Mutating a minibinder against antibiotic biosynthesis monooxygenase

The target was antibiotic biosynthesis monooxygenase from Alphaproteobacteria: MPPKPPYYAVIFPNRRTTEDNEGYAAMAAAMVELAQQQPGYLGMDSVRDPESREGITVSYWQDEESILAWKQVSEHRLAQKMGREKWYESYTAHVARVDRSYGFGNNEDA

The starting minibinder was: SALAAARRRLRIALLLIRFALELLRDGDYSSDRDRRELVQMLRTLRRKARRLRREIRRLEGDGGSGSSSRSRRSRR

Computed backbone of the complex, before any changes:
Amino acid sequence: MPPKPPYYAVIFPNRRTTEDNEGYAAMAAAMVELAQQQPGYLGMDSVRDPESREGITVSYWQDEESILAWKQVSEHRLAQKMGREKWYESYTAHVARVDRSYGFGNNEDA
Amino acid sequence: SALAAARRRLRIALLLIRFALELLRDGDYSSDRDRRELVQMLRTLRRKARRLRREIRRLEGDGGSGSSSRSRRSRR
């Protein structure tokens, strides 16, 4: 069930390097665990195309304050440093307010 | 379970310590600010790991009376 609008989305398209897939996966899993514990966290979606190494992660937040607080968490800042140093060729982050949402199907099985 | 959650959090803390040390060794940081930030992160993460180890011991039912006295001995 999606959260009730309004809420915020951080849209993170990126392209991975070929470096250190195991370390990246471990850190990504750790960041998901930590984000789930942050005040205001509402959920996330993530996909990656293995051939192009392009991926998009979208995280959902109650308000902009929660996004800013998560950005400043020391563990997340460490992951960001590793990303720039080793794991990403490029990325962009967009912060958007979601004013309306609707859905179809069983999201738990997708 | 609380024990499974504590173990996951300890694993995360140890992973983060490893990467922070990697950045300190391999980064060409002459900036006092960037280096201090990583050192501070390490201090915080090490404290968290110590707390989590104590919590895990209690959750495992050890009653906090661990076998630490056994670590000093001539082993066989």

Every structure and binding outcome here was computed, and none was measured.

The first candidate, A20L, ranked far worse than the start. Both side chains rested against the target's L78 from the binder's first helix, but with leucine the binder lost its salt bridges to K81 and K86. The extra bulk probably pushed the surfaces apart.

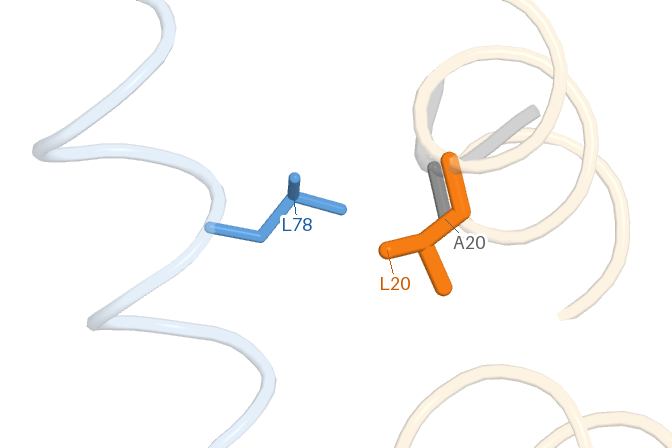
A20L beside the target's L78, with the old side chain gray, the new one orange and target residues blue. In every panel, a dashed line is a polar contact in that particular model; the text goes by what most predictions agree on, which may be fewer bonds.

R8N/E37W/M41N was a large predicted loss. In the first helix, position 8 traded a salt bridge with the target's E33 for a hydrogen bond. In the second, tryptophan lay against the target's R77, L78 and K81 but could not pair with their positive side chains as glutamate had, while the short, polar N41 lost methionine's contact with L78.

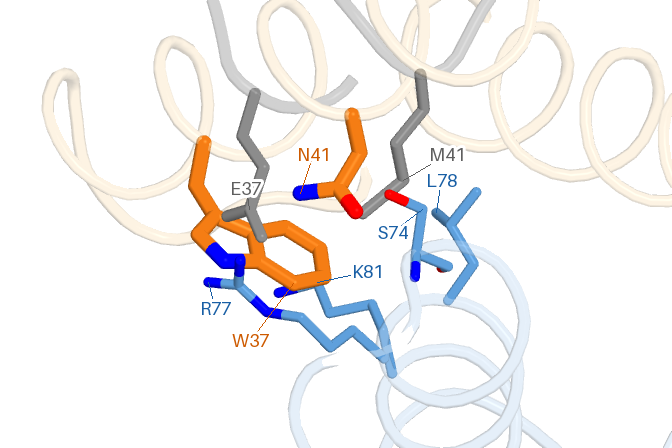
E37W and M41N with the target's S74, R77, L78 and K81.

With R8Y/L16F/F19K, predicted binding was weaker. The binder's F19 had nestled among the target's G23, M27, M82 and W87, a greasy site ill suited to a charge, and lysine kept only M82. Y8 gave up the E33 salt bridge, F16 left M27 for M31, A79 and M82, and the whole binder shifted.

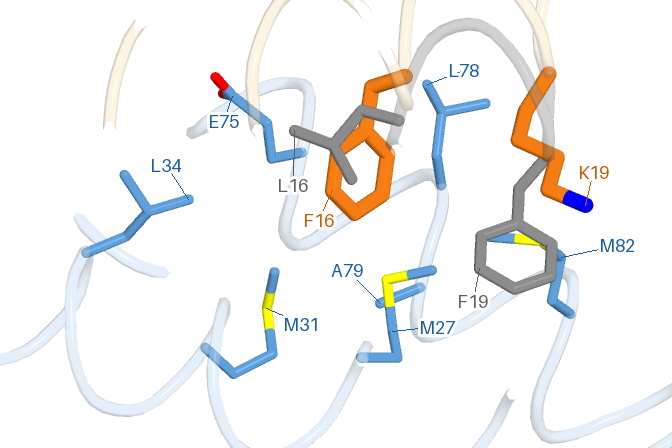
L16F and F19K with the target's M27, M31, L34, E75, L78, A79 and M82.

I12Q/L16M/E22K ranked far worse. Glutamine replaced isoleucine's packing against the target's A30, E33 and L34 with a hydrogen bond to E33, and K22 put a positive charge beside the target's K86 where a salt bridge had been. Either could have outweighed M16's added contact with the target's M31.

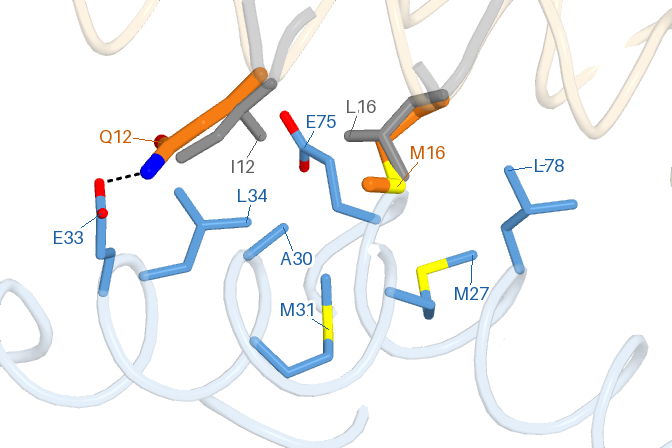
L16M and I12Q with the target's M27, A30, M31, E33, L34, E75 and L78.

L23M left the ranking about the same. This first-helix side chain stayed on the target's M82 and exchanged E85 for K81, suggesting room for either hydrophobic shape.

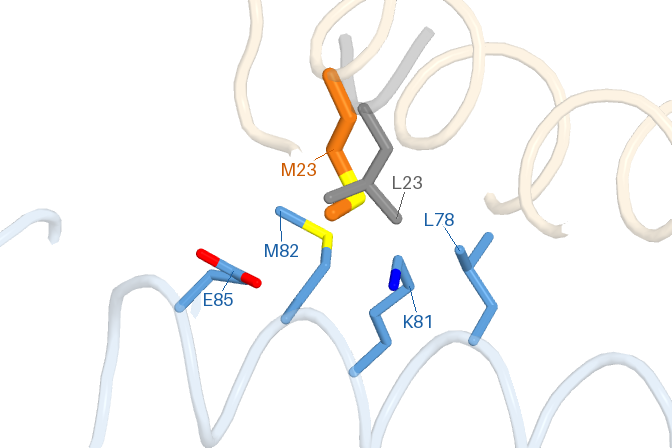
L23M with the target's L78, K81, M82 and E85.

A13E/E22Q/D34E was a predicted gain and became the running best. The local contacts did not explain it: E13 now touched the target's E75 despite their like charges, Q22 lost the K86 salt bridge, and the binder's E34 still only grazed K81. The binder's E37 also lost its salt bridges. However, its R9 gained packing against the target's L34 and a salt bridge to E75, and its L16 reached M31, so the first helix may have seated better.

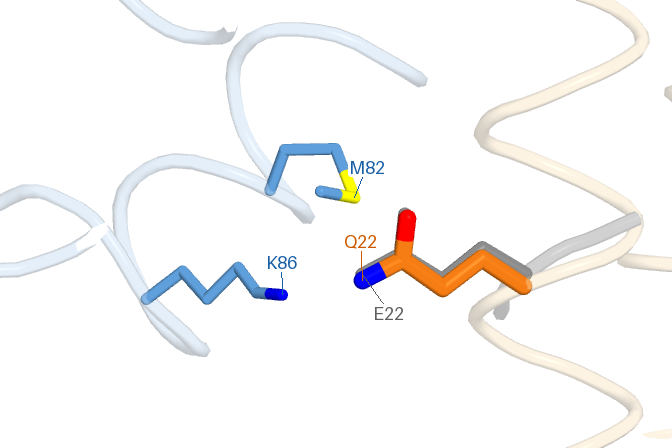
E22Q near the target's M82 and K86.

On this new background, R9Q/I12V/M41R was computed to be strongly unfavorable. Q9 lost arginine's contacts with the target's L34 and E75, and the smaller V12 held only A30. At position 41, hydrophobic packing gave way to a positive charge next to the target's R77.

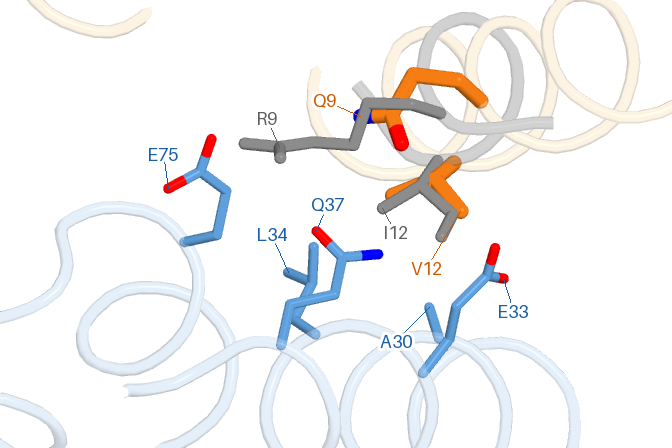
I12V and R9Q with the target's A30, E33, L34, Q37 and E75.

Predicted binding was also much weaker for R9L/L23G/M41K. Leucine could not form the salt bridge to the target's E75, and K41 again faced R77 with a like charge. Glycine, which tends to destabilize helices, gave up the contacts L23 had made with the target's K81, M82 and E85.

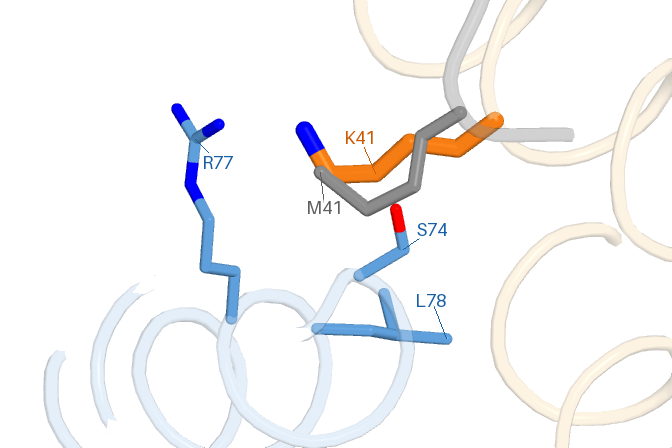
M41K with the target's S74, R77 and L78.

L16F/M41L/L45P ranked far below the running best. F16 added the target's A30 and L34 to its contacts, and L41 added S74 and K81. But P45 hardly reached the target's E75, and the binder's R9 lost its partners. Proline lacks the backbone hydrogen a helix needs, so it may have distorted the second helix, though the bulkier F16 was also a suspect.

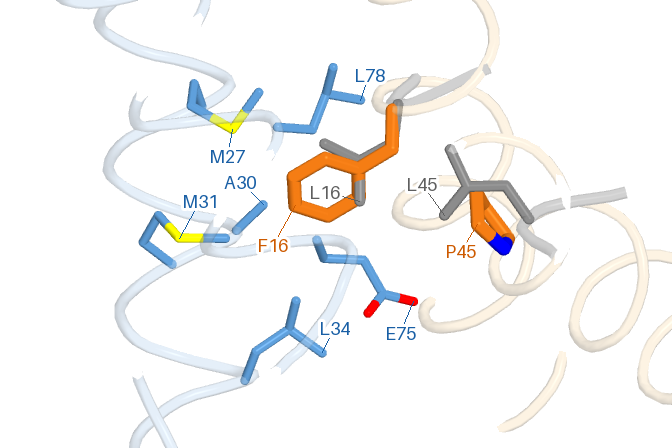
L16F and L45P with the target's M27, A30, M31, L34, E75 and L78.

L16M/Y29F/M41L was predicted to boost binding and was carried forward. M16 kept leucine's partners, the target's M27, M31, E75 and L78, perhaps fitting them more flexibly. L41 left L78 but lay along S74, R77 and K81, and the binder's E37 regained its salt bridge to K81. F29, in a binder loop, made no lasting contact. No mutation could be credited alone, and both L16M and M41L had appeared in losing combinations.

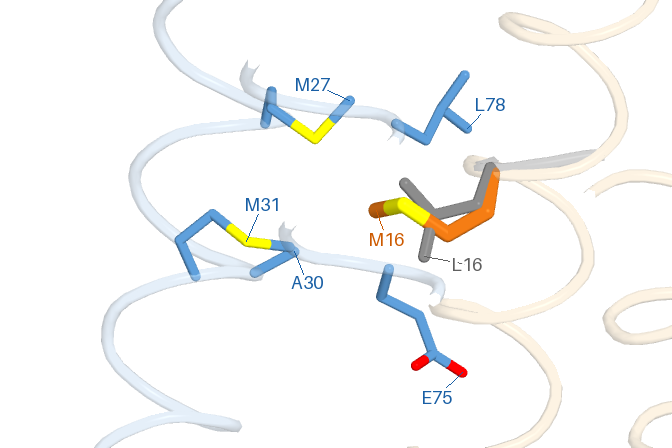
L16M with the target's M27, A30, M31, E75 and L78.

L45F ranked better still and became the running best. Leucine had touched only the target's E75, whereas the ring also reached S74 and L78. As the sole mutation, it accounted for the predicted gain, probably by covering more of that target helix.

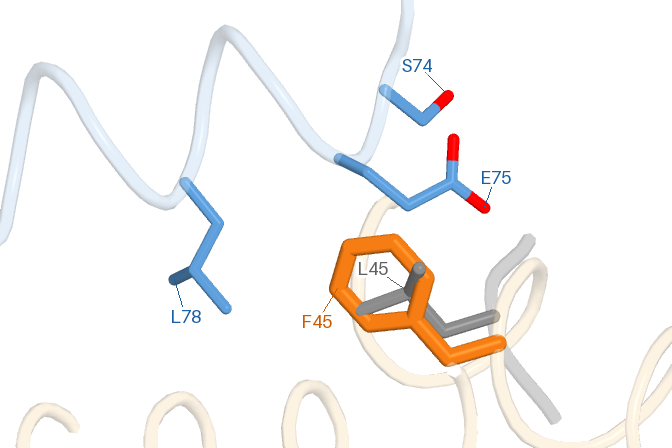
L45F with the target's S74, E75 and L78.

M16F/F19L/S67E was predicted to diminish binding. F16 had the same partners as methionine, and binder loop position 67 stayed clear of the target. The most visible cost was at position 19, where leucine kept the target's M82 but lost G23, M27 and W87, apparently too small to stand in for the ring.

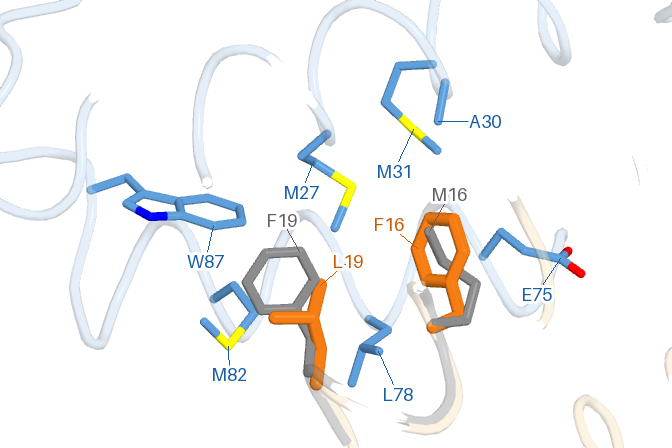
M16F and F19L with the target's M27, A30, M31, E75, L78, M82 and W87.

R8E/L23M/L38M made little difference to the ranking and was not kept. E8 replaced a salt bridge to the target's E33 with a like-charge contact, M23 let go of K81, and M38 in the second helix settled more firmly against L78 and K81. Either the effects canceled or that salt bridge mattered little.

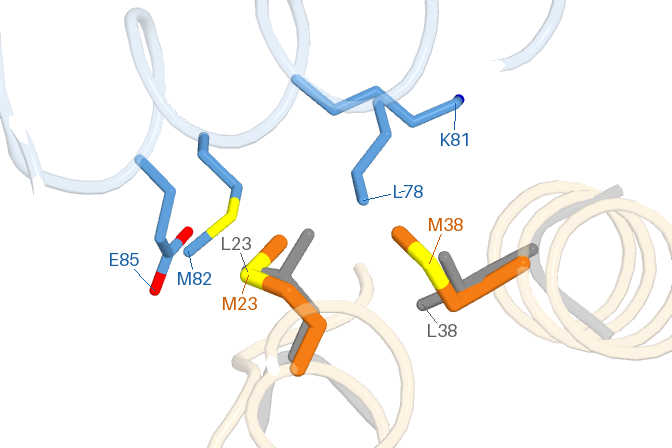
L23M and L38M with the target's L78, K81, M82 and E85.

For M16F/Q22E/R73A, predicted binding was weaker. F16 added a contact with the target's L34, and position 73 in the binder's third helix remained out of reach of the target. E22 restored the salt bridge to the target's K86 but sat near its negatively charged D20. That repulsion, or crowding by the rigid ring, may have offset the added contacts.

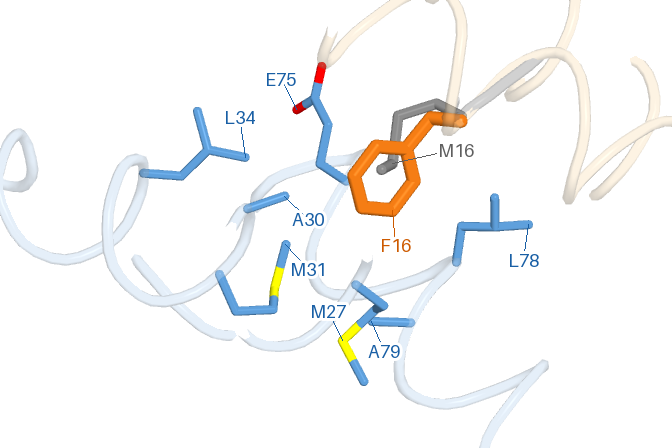
M16F with the target's M27, A30, M31, L34, E75, L78 and A79.

E13R/A20L/L41Y was a large predicted loss. R13 formed a salt bridge with the target's E75, but the binder's R9 lost its own, along with its contact with L34. Y41 hydrogen bonded to the target's R77 while leaving K81. L20 still touched L78, and its bulk was a likely contributor, since it had fared badly alone.

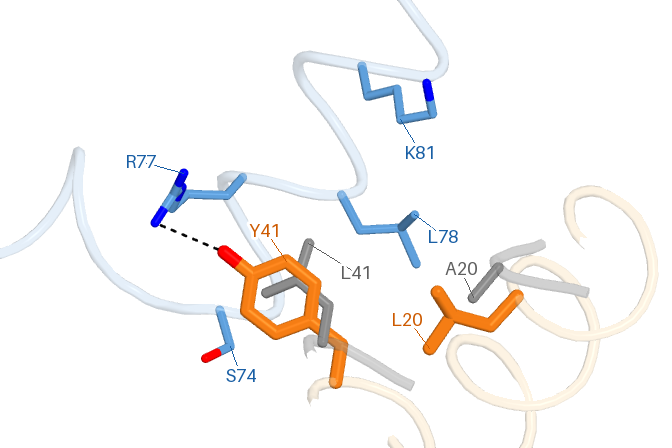
L41Y and A20L with the target's S74, R77, L78 and K81.

I12W/L15P/F45L ranked far worse. Tryptophan reached the target's A29 but lost L34, while proline gave up the contact with A26 and probably disrupted the first helix. L45 touched only the target's E75, undoing the earlier improvement.

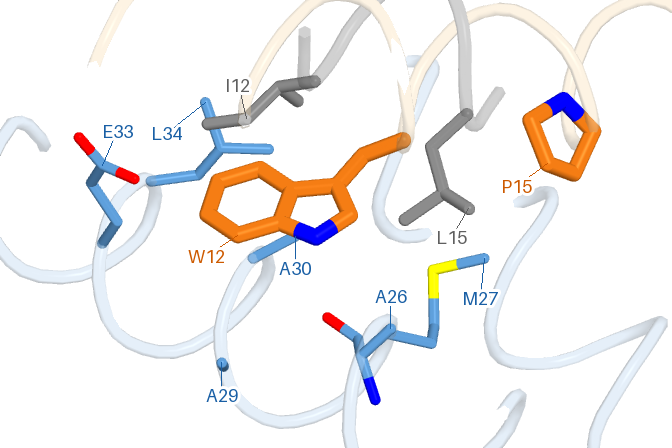
I12W and L15P with the target's A26, M27, A29, A30, E33 and L34.

The best design overall carried A13E/L16M/E22Q/Y29F/D34E/M41L/L45F. It ranked far better than the start and had a confidently predicted interface.

Its sequence was: SALAAARRRLRIELLMIRFALQLLRDGDFSSDRERRELVQLLRTFRRKARRLRREIRRLEGDGGSGSSSRSRRSRR

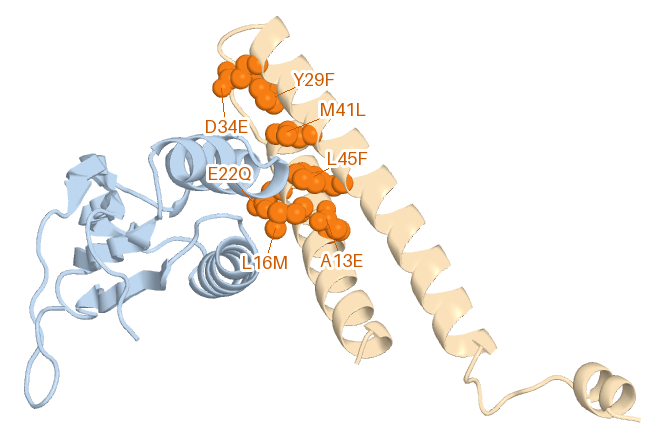
The final complex, with the target pale blue, the binder pale orange and side chains that differ from the start as orange spheres.

The predictions favored a largely hydrophobic face on the binder's first helix: isoleucine at 12 against the target's A30 and L34, leucine at 15 against A26, methionine or leucine at 16 among M27, M31 and L78, and phenylalanine at 19 against M27, M82 and W87. Position 20 did best small, beside the target's L78, while 23 accepted leucine or methionine. On the second helix, they favored leucine or methionine at 41 along the target's R77, and phenylalanine at 45 across S74, E75 and L78. The best design also paired its R9 and K48 with the target's E75, its E37 with K81 and its R8 with E33, though added salt bridges did not reliably improve the ranking.

The predictions argued against leucine's bulk at binder position 20, phenylalanine at 16, replacing I12, F19 or R9, polar or positive side chains at 41, and proline or glycine within the contacting helices. Only A20L, L23M and L45F were tested alone, so the other preferences were inferred from combinations.